A nanobody against a probable thymidylate kinase

The target is a probable thymidylate kinase, and the sequence used may be a single domain of the protein. The site is a mostly helical surface where leucines and phenylalanines are bordered by lysines and acidic residues.

Target sequence: MPKGFFIVFEGIDGSGKTTQSKLFSDFFSKKGKQVIWTKEPTDGDIGSLLSNKYLKEVDLPIVDALLFAADREEHLKKTVIPALSQGKIVISDRYYHSTLAYQQAQGLELKWLLELNKNFIKPDLTIIIDLEPEIAIERIEKDKKRKIEDRKKFEKLEFLKKVRKNFLDLSKVLKDEKIVVINGNKGKEEVFEAILKEIKKILF

Starting nanobody (VHH): QVQLVESGGGLVQPGGRLRLSCAASGFTGRLALMQWYRQSPGTERELVAAIIGSGDFTDYGDSVKGRFTISRDNAKTTVYLEMNSLKPEDTATYYCSAYNLKGEYWGRGTQVTVSS

In silico complex, binder last:
Amino acid sequence: MPKGFFIVFEGIDGSGKTTQSKLFSDFFSKKGKQVIWTKEPTDGDIGSLLSNKYLKEVDLPIVDALLFAADREEHLKKTVIPALSQGKIVISDRYYHSTLAYQQAQGLELKWLLELNKNFIKPDLTIIIDLEPEIAIERIEKDKKRKIEDRKKFEKLEFLKKVRKNFLDLSKVLKDEKIVVINGNKGKEEVFEAILKEIKKILF
Amino acid sequence: QVQLVESGGGLVQPGGRLRLSCAASGFTGRLALMQWYRQSPGTERELVAAIIGSGDFTDYGDSVKGRFTISRDNAKTTVYLEMNSLKPEDTATYYCSAYNLKGEYWGRGTQVTVSS
Repeated sequence: MPKGFFIVFEGIDGSGKTTQSKLFSDFFSKKGKQVIWTKEPTDGDIGSLLSNKYLKEVDLPIVDALLFAADREEHLKKTVIPALSQGKIVISDRYYHSTLAYQQAQGLELKWLLELNKNFIKPDLTIIIDLEPEIAIERIEKDKKRKIEDRKKFEKLEFLKKVRKNFLDLSKVLKDEKIVVINGNKGKEEVFEAILKEIKKILF
Repeated sequence: QVQLVESGGGLVQPGGRLRLSCAASGFTGRLALMQWYRQSPGTERELVAAIIGSGDFTDYGDSVKGRFTISRDNAKTTVYLEMNSLKPEDTATYYCSAYNLKGEYWGRGTQVTVSS
């Protein structure tokens, strides 16, 4: 069986991670590789419960962490691991690195979050697209074609600063993983090139 | 309309050298990746060399590592393949390819024959 390759894209909301993950799905497909693009939370029952209810309404960070882990286990068993076993490239838009960054910013202990996620397979490469939260919020506002109220914008900014810091600390926390940080405050083509360089260092 | 035009192929003796060129035109923006592939009769097309962006990253197929060098000009419209210590097994049609976020592009190829 050919060996699969598991790539994870991470970063704060508005960083460009989803755009870049889809560009690389297209790139690998055009190069004749078998590739799947996927995301967390998934569109499955558990992932939909997160997306449609718990992440929107009530600040229950332990519930969030547990539901993300449950969704992640189902995602791995039904989608990611079977594709890797078939020699496919799997590109995931978010993985447990998001739980470590976001739920820690909600006040949960890093040690507990690591324990909760310790048995999930490790990616071959994790790409963190780093962007200043101020710029990320501006991108979100432009994409939604509406301004965020000043009070909500300030609160969101302060939260994203914590999340960004947690993402940037992950290389020290997860020393056994290949984690690269890419400057997201560049043109889309330039960010793509920077990521391609890191991918080629590992796949070749 | 994006066009890639290869040149510099030919007949050369074992141990010899050649320089291939691939001129790109008709594109907008940047060519994020430029590559050389080759194909011999009865074989699959194989990657020979790759160069990313400004040229600060290059990569090579195992069979040509140390003998071939990929580079590009300052205007980033031409990519070169310097082929040294050529062997009969390097005989192939050599193809240039380029990739940008709008698509993948291929040249028509240039023949390299290494023979006594």

All structures and binding outcomes here are computer predictions, not measurements. Residues are numbered sequentially along each chain, without an antibody scheme. Each variant is made from and compared with the incumbent, the best design so far, and its edits are kept only if it takes over that role.

At the start, binder Leu33, Ile52, Tyr99 and Leu101 between them cover target Leu23, Phe27, Phe192 and Leu196. Binder Arg30, Asp56 and Glu104 form salt bridges with target Glu193, Lys197 and Lys31, respectively.

The CDR1 edit p.Leu33Asp is predicted to bind far more weakly. The leucine lies against target Phe27, Leu196 and Lys200, and with aspartate the nanobody cannot be placed reliably. Burying a charge among hydrophobic side chains is the likely cost.

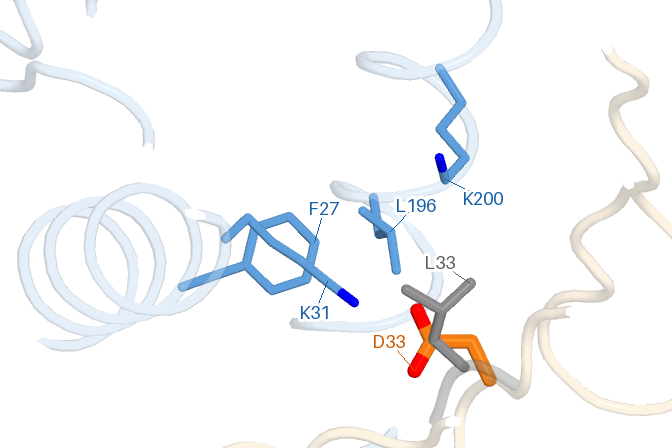
The edit p.Leu33Asp, overlaid on the earlier pose, with the old side chain gray, the new one orange, and target Phe27, Leu196 and Lys200 blue. The close-ups each come from a single predicted structure, whose polar contacts are dashed; the discussion ignores those that don't recur across predictions.

Nearby, p.Leu31Ile comes out ahead in the prediction and becomes the incumbent. Either side chain only grazes target Glu193, and binder Ala32 loses its contact with that glutamate. The contacts do not explain the gain.

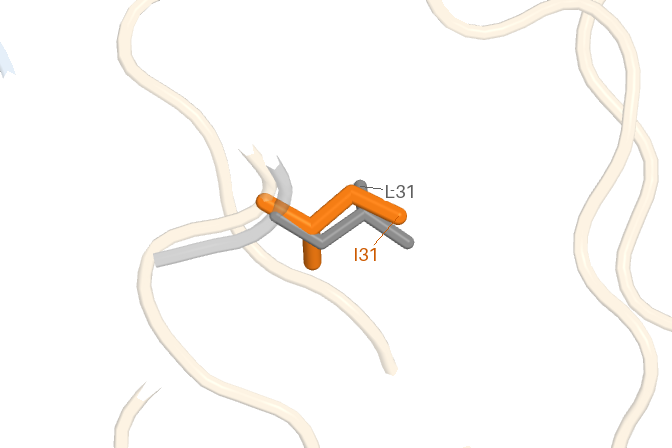
The edit p.Leu31Ile, with no target residue near enough to draw.

In CDR2, p.Phe57Leu leaves predicted binding about level and is not kept. The ring spans target Lys197, Lys200 and Lys201, whereas leucine reaches only Lys197, and binder Ile52 slips off target Glu193. New contacts may compensate: binder Ala50 meets target Phe204, and binder Asp59 pairs with target Lys200.

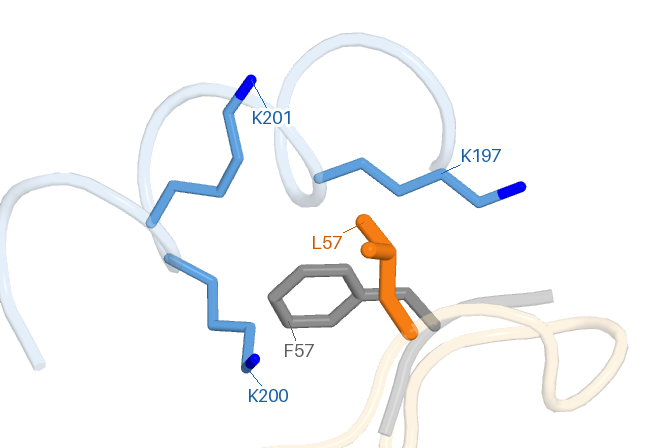
The edit p.Phe57Leu beside target Lys197, Lys200 and Lys201.

The CDR3 edit p.Tyr99Val performs much like the incumbent in silico, so tyrosine stays. Valine retains target Phe27 but gives up Lys30 and Phe192. The surroundings adjust, with binder Gln35 switching its hydrogen bond from target Lys31 to Lys200 and binder Arg30 gaining a backbone hydrogen bond with target Glu189. Such shifts may offset the packing lost here and at binder Leu33 and Leu101.

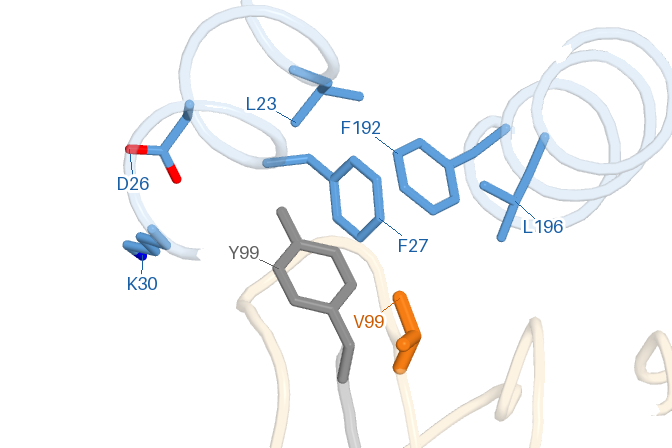
The edit p.Tyr99Val near target Phe27, Lys30 and Phe192.

With p.Ala50Leu, the nanobody is predicted to bind more tightly, and the edit is carried forward. Alanine at this CDR2 position scarcely reaches target Lys200, while leucine rests against both Lys200 and Phe204. Covering this extra nonpolar surface seems to outweigh the contact lost between binder Ile52 and target Glu193.

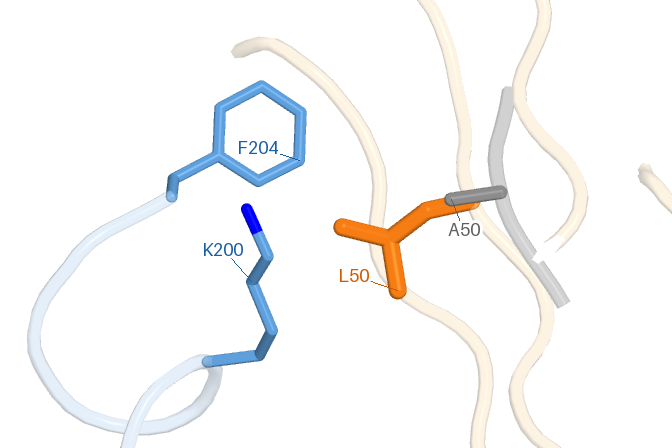
The edit p.Ala50Leu with target Lys200 and Phe204.

The pair p.Ala32Pro + p.Leu50Ala brings a large predicted loss. Proline in CDR1 keeps target Phe192 and adds Glu189 and Glu193, but the restored alanine has no lasting contact, and binder Leu47 and Asp59 also leave target Phe204. Undoing the leucine probably accounts for some of the loss. Proline may also strain the loop, though its effect is not isolated.

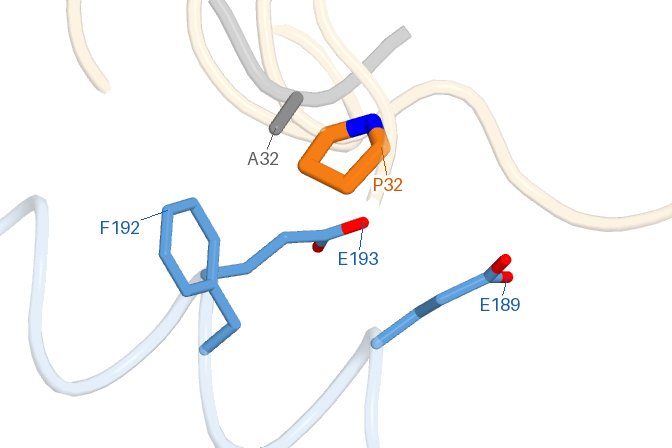
The edit p.Ala32Pro with target Glu189, Phe192 and Glu193.

The variant p.Ala32Lys + p.Asp56Glu falls far behind in the prediction, yielding no dependable complex. In the incumbent, binder Ala32 touches target Phe192 and binder Asp56, in CDR2, pairs with target Lys197. A charge beside the aromatic ring could be unfavorable, or the longer acid could misalign the salt bridge.

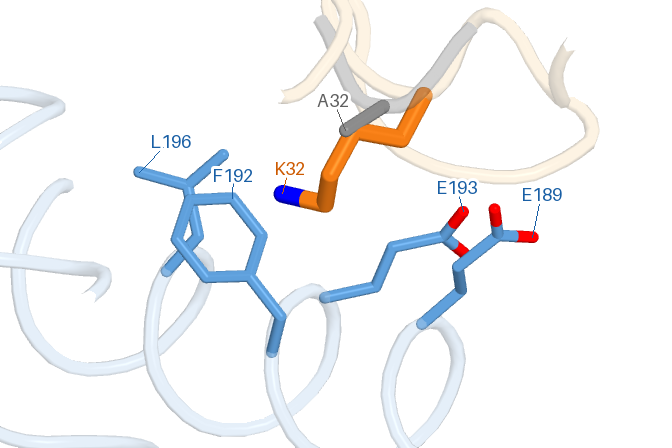
The edit p.Ala32Lys, overlaid on the earlier pose, near target Glu189, Phe192, Glu193 and Leu196.

Reversing a CDR3 charge with p.Glu104Lys is expected to hurt greatly. The glutamate lies along target Lys31 and forms a salt bridge with it, while the variant has no convincing bound arrangement. Attraction has presumably become repulsion near target Lys30 and Lys31.

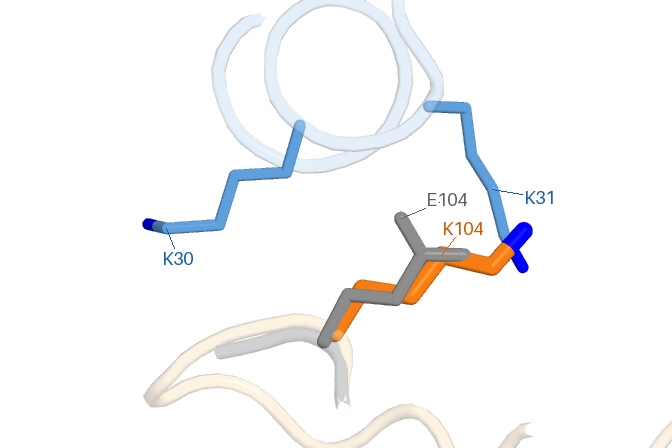
The edit p.Glu104Lys, overlaid on the earlier pose, beside target Lys30 and Lys31.

Together, p.Ala32Leu + p.Glu104Asp outperform the incumbent in silico, and both are kept. Leucine holds target Phe192 and extends to Glu189. Aspartate preserves the salt bridge to target Lys31 and also contacts Lys30, which binder Tyr99 releases, while binder Ile52 regains target Glu193. Fuller packing with the charge pair intact is a plausible reason, but neither edit can be credited alone.

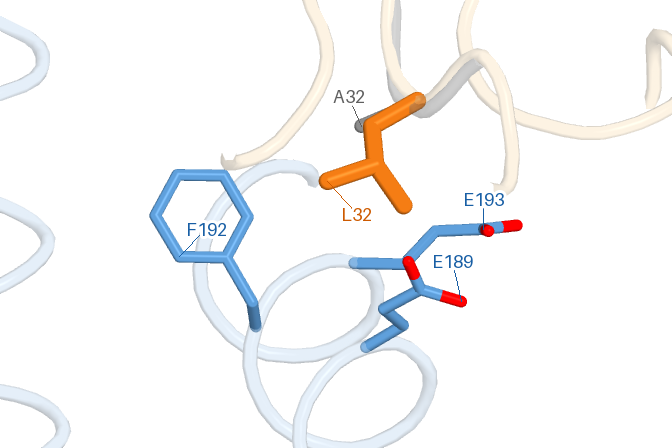
The edit p.Ala32Leu with target Glu189, Phe192 and Glu193.

In CDR3, p.Ser97Tyr + p.Tyr99Glu is predicted to bind much more weakly. The serine had a hydrogen bond to target Lys31 and the original tyrosine lay against target Phe27 and Phe192, but the variant's placement is too uncertain to read. A bulky ring may not fit where serine sat, and an acid is probably a poor partner for the phenylalanines.

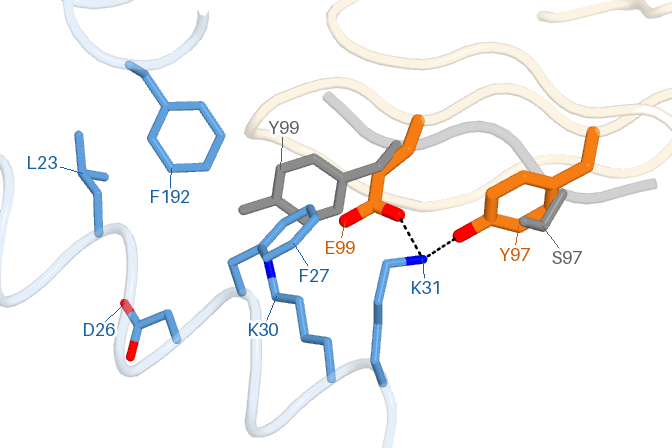
The edits p.Ser97Tyr + p.Tyr99Glu near target Phe27, Lys31 and Phe192.

The edit p.Asp104His underperforms badly in silico. Histidine still touches target Lys31 and hydrogen bonds to it, but the salt bridge and the contact with target Lys30 disappear. New hydrogen bonds from binder Tyr37 to target Lys31 and from the binder Gly53 backbone to target Glu193 do not make up the difference. Taken with the lysine variant, this suggests that position 104 needs a negative charge.

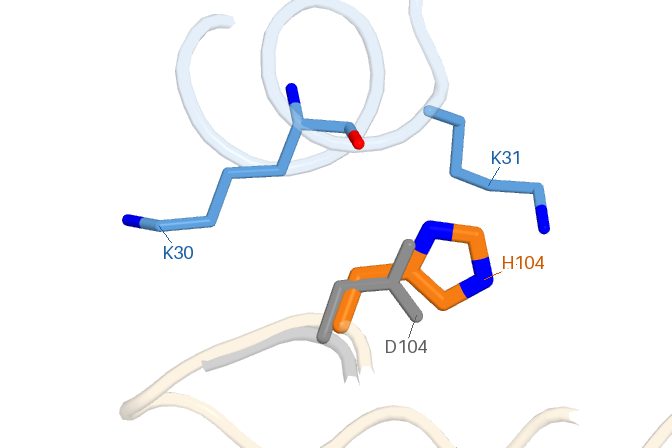
The edit p.Asp104His beside target Lys30 and Lys31.

For p.Gly29Lys + p.Leu101Gln, the predicted loss is large. Binder Leu101 in CDR3 sits among target Leu23, Lys188, Glu189 and Phe192, of which glutamine keeps only Glu189. In CDR1, the glycine only brushes target Glu189 and the lysine finds no stable partner. Lost hydrophobic packing at 101 is the likelier cause, although the edits are not separated and other contacts shift too.

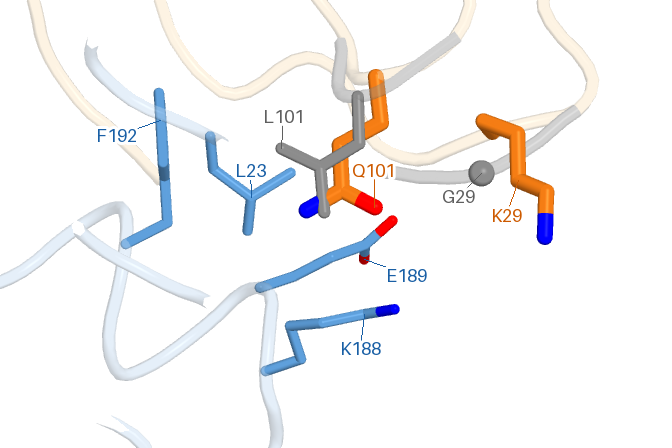
The edits p.Gly29Lys + p.Leu101Gln with target Leu23, Lys188, Glu189 and Phe192.

The combination p.Leu50Pro + p.Gly103Phe comes out far behind in the prediction. Proline keeps target Phe204 but trades Lys200 for Leu203, and binder Phe57 loses target Lys200 and Lys201. The new CDR3 phenylalanine, like the glycine before it, hardly meets target Lys30. Proline may distort the strand leading into the CDR2 loop, though losing glycine's flexibility could also matter.

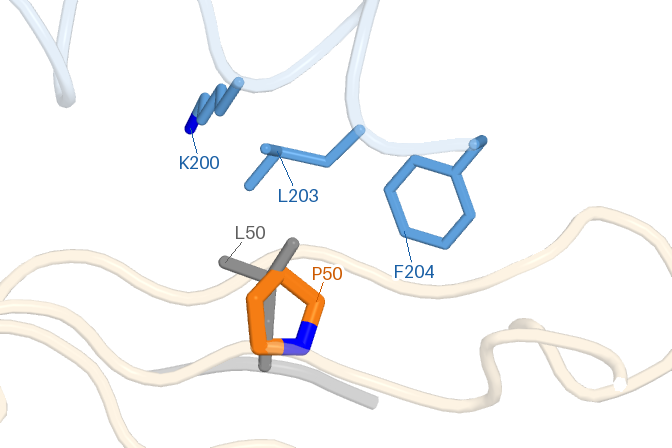
The edit p.Leu50Pro with target Lys200, Leu203 and Phe204.

With p.Phe57Asp + p.Gly103Trp, predicted binding is essentially unchanged, and the incumbent stands. Aspartate stays against target Lys197, loses Lys201 and forms a salt bridge with Lys200, which binder Thr58 and Asp59 now also engage. Tryptophan makes no persistent contact. Charge pairing apparently can replace ring packing along these lysines, and the tolerance of bulk at 103 points toward proline as the trouble in the previous variant.

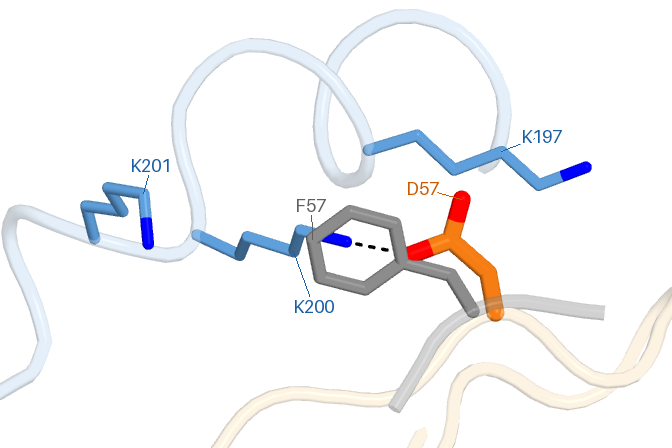
The edit p.Phe57Asp beside target Lys197, Lys200 and Lys201.

The edit p.Phe57Tyr is about neutral in silico and is not adopted. Tyrosine covers target Lys197, Lys200 and Lys201 just as phenylalanine does. Neither its hydroxyl nor a new backbone hydrogen bond from binder Gly53 to target Glu193 appears to add much.

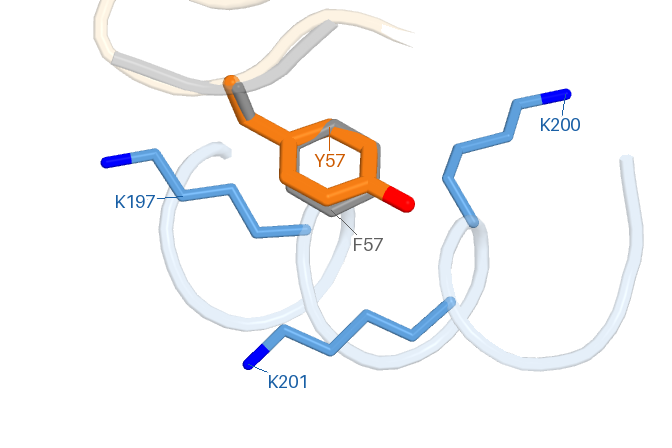
The edit p.Phe57Tyr beside target Lys197, Lys200 and Lys201.

At the neighboring position, p.Asp56Phe is expected to hurt binding severely. The aspartate forms a salt bridge with target Lys197, despite sitting near the like charge of target Glu193. Phenylalanine lies against target Glu193, Leu196 and Lys197, and binder Arg30 loses its backbone hydrogen bond with target Glu189. The salt bridge seems to be worth more than the added packing.

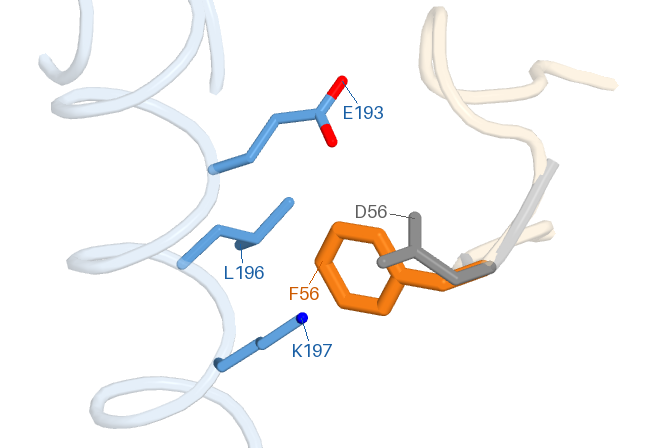
The edit p.Asp56Phe, with the old binder overlaid on the new pose, near target Glu193, Leu196 and Lys197.

The variant p.Leu32Lys + p.Ser54His shows a steep predicted loss, with no trustworthy bound structure. The leucine had rested on target Glu189 and Phe192, while the CDR2 serine only skimmed target Glu193. Both variants with lysine at 32 fare poorly, suggesting that the spot prefers a nonpolar residue despite the nearby glutamates, but each carries another edit that could be responsible.

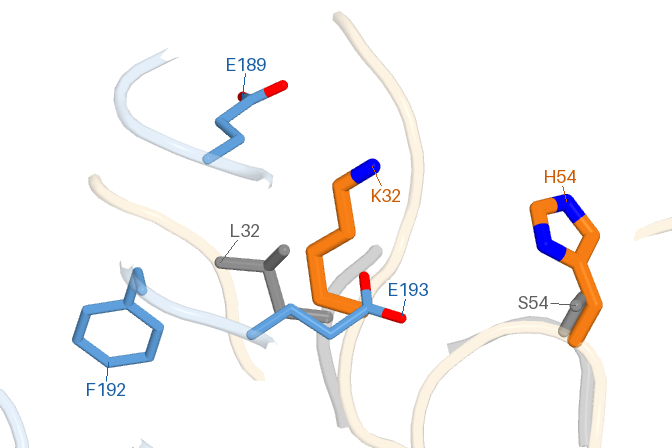
The edits p.Leu32Lys + p.Ser54His, overlaid on the earlier pose, near target Glu189, Phe192 and Glu193.

Made again on the present incumbent, p.Tyr99Val is predicted to bind far more weakly. The tyrosine contacts target Phe27 and Phe192, and with valine no reliable complex emerges. The same edit was neutral before binder Leu32, Leu50 and Asp104 were introduced. Perhaps the interface can no longer rearrange to compensate, so tolerance in one background should not be assumed in another.

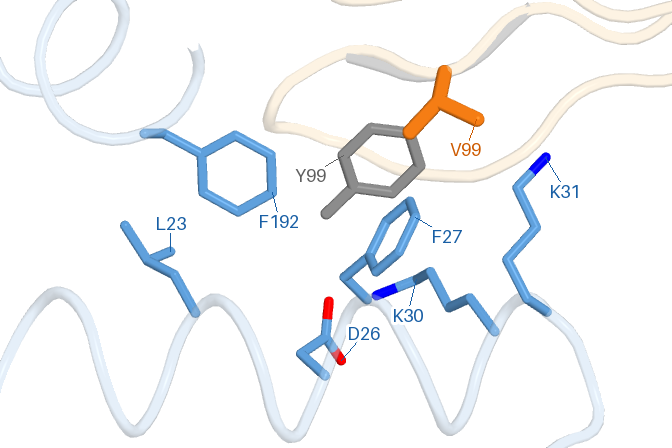
The edit p.Tyr99Val, overlaid on the earlier pose, near target Phe27, Lys30 and Phe192.

The best design overall carries p.Leu31Ile + p.Ala32Leu + p.Ala50Leu + p.Glu104Asp. It comes out far ahead of the starting nanobody in the prediction, and its interface is modelled with confidence.

Final sequence: QVQLVESGGGLVQPGGRLRLSCAASGFTGRILLMQWYRQSPGTERELVALIIGSGDFTDYGDSVKGRFTISRDNAKTTVYLEMNSLKPEDTATYYCSAYNLKGDYWGRGTQVTVSS

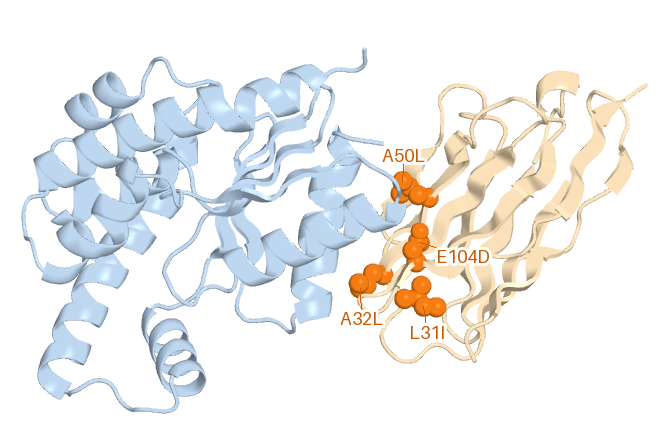
The whole final complex, with the target pale blue, the binder pale orange and the side chains that differ from the start as orange spheres.

The predictions favor a binder that covers the target's hydrophobic center with nonpolar or aromatic side chains: binder Leu33 on target Phe27 and Leu196, binder Tyr99 on target Phe27 and Phe192, and binder Leu50 reaching out to target Phe204. Binder Leu32 and Leu101 appear to belong to this group around target Phe192, though the evidence comes from paired edits. Isoleucine is preferred to leucine at binder position 31 for no evident reason.

Around that center, the predictions favor acids at binder positions 56 and 104, facing target Lys197 and Lys31. Binder position 57 accepts aromatic, aliphatic or acidic residues, and 103 appears to tolerate bulk. The changes to avoid are removing either acid, putting a charge at 33 and shrinking Tyr99 in the final background, and probably also lysine at 32, proline at 50, an acid at 99 and a polar residue at 101.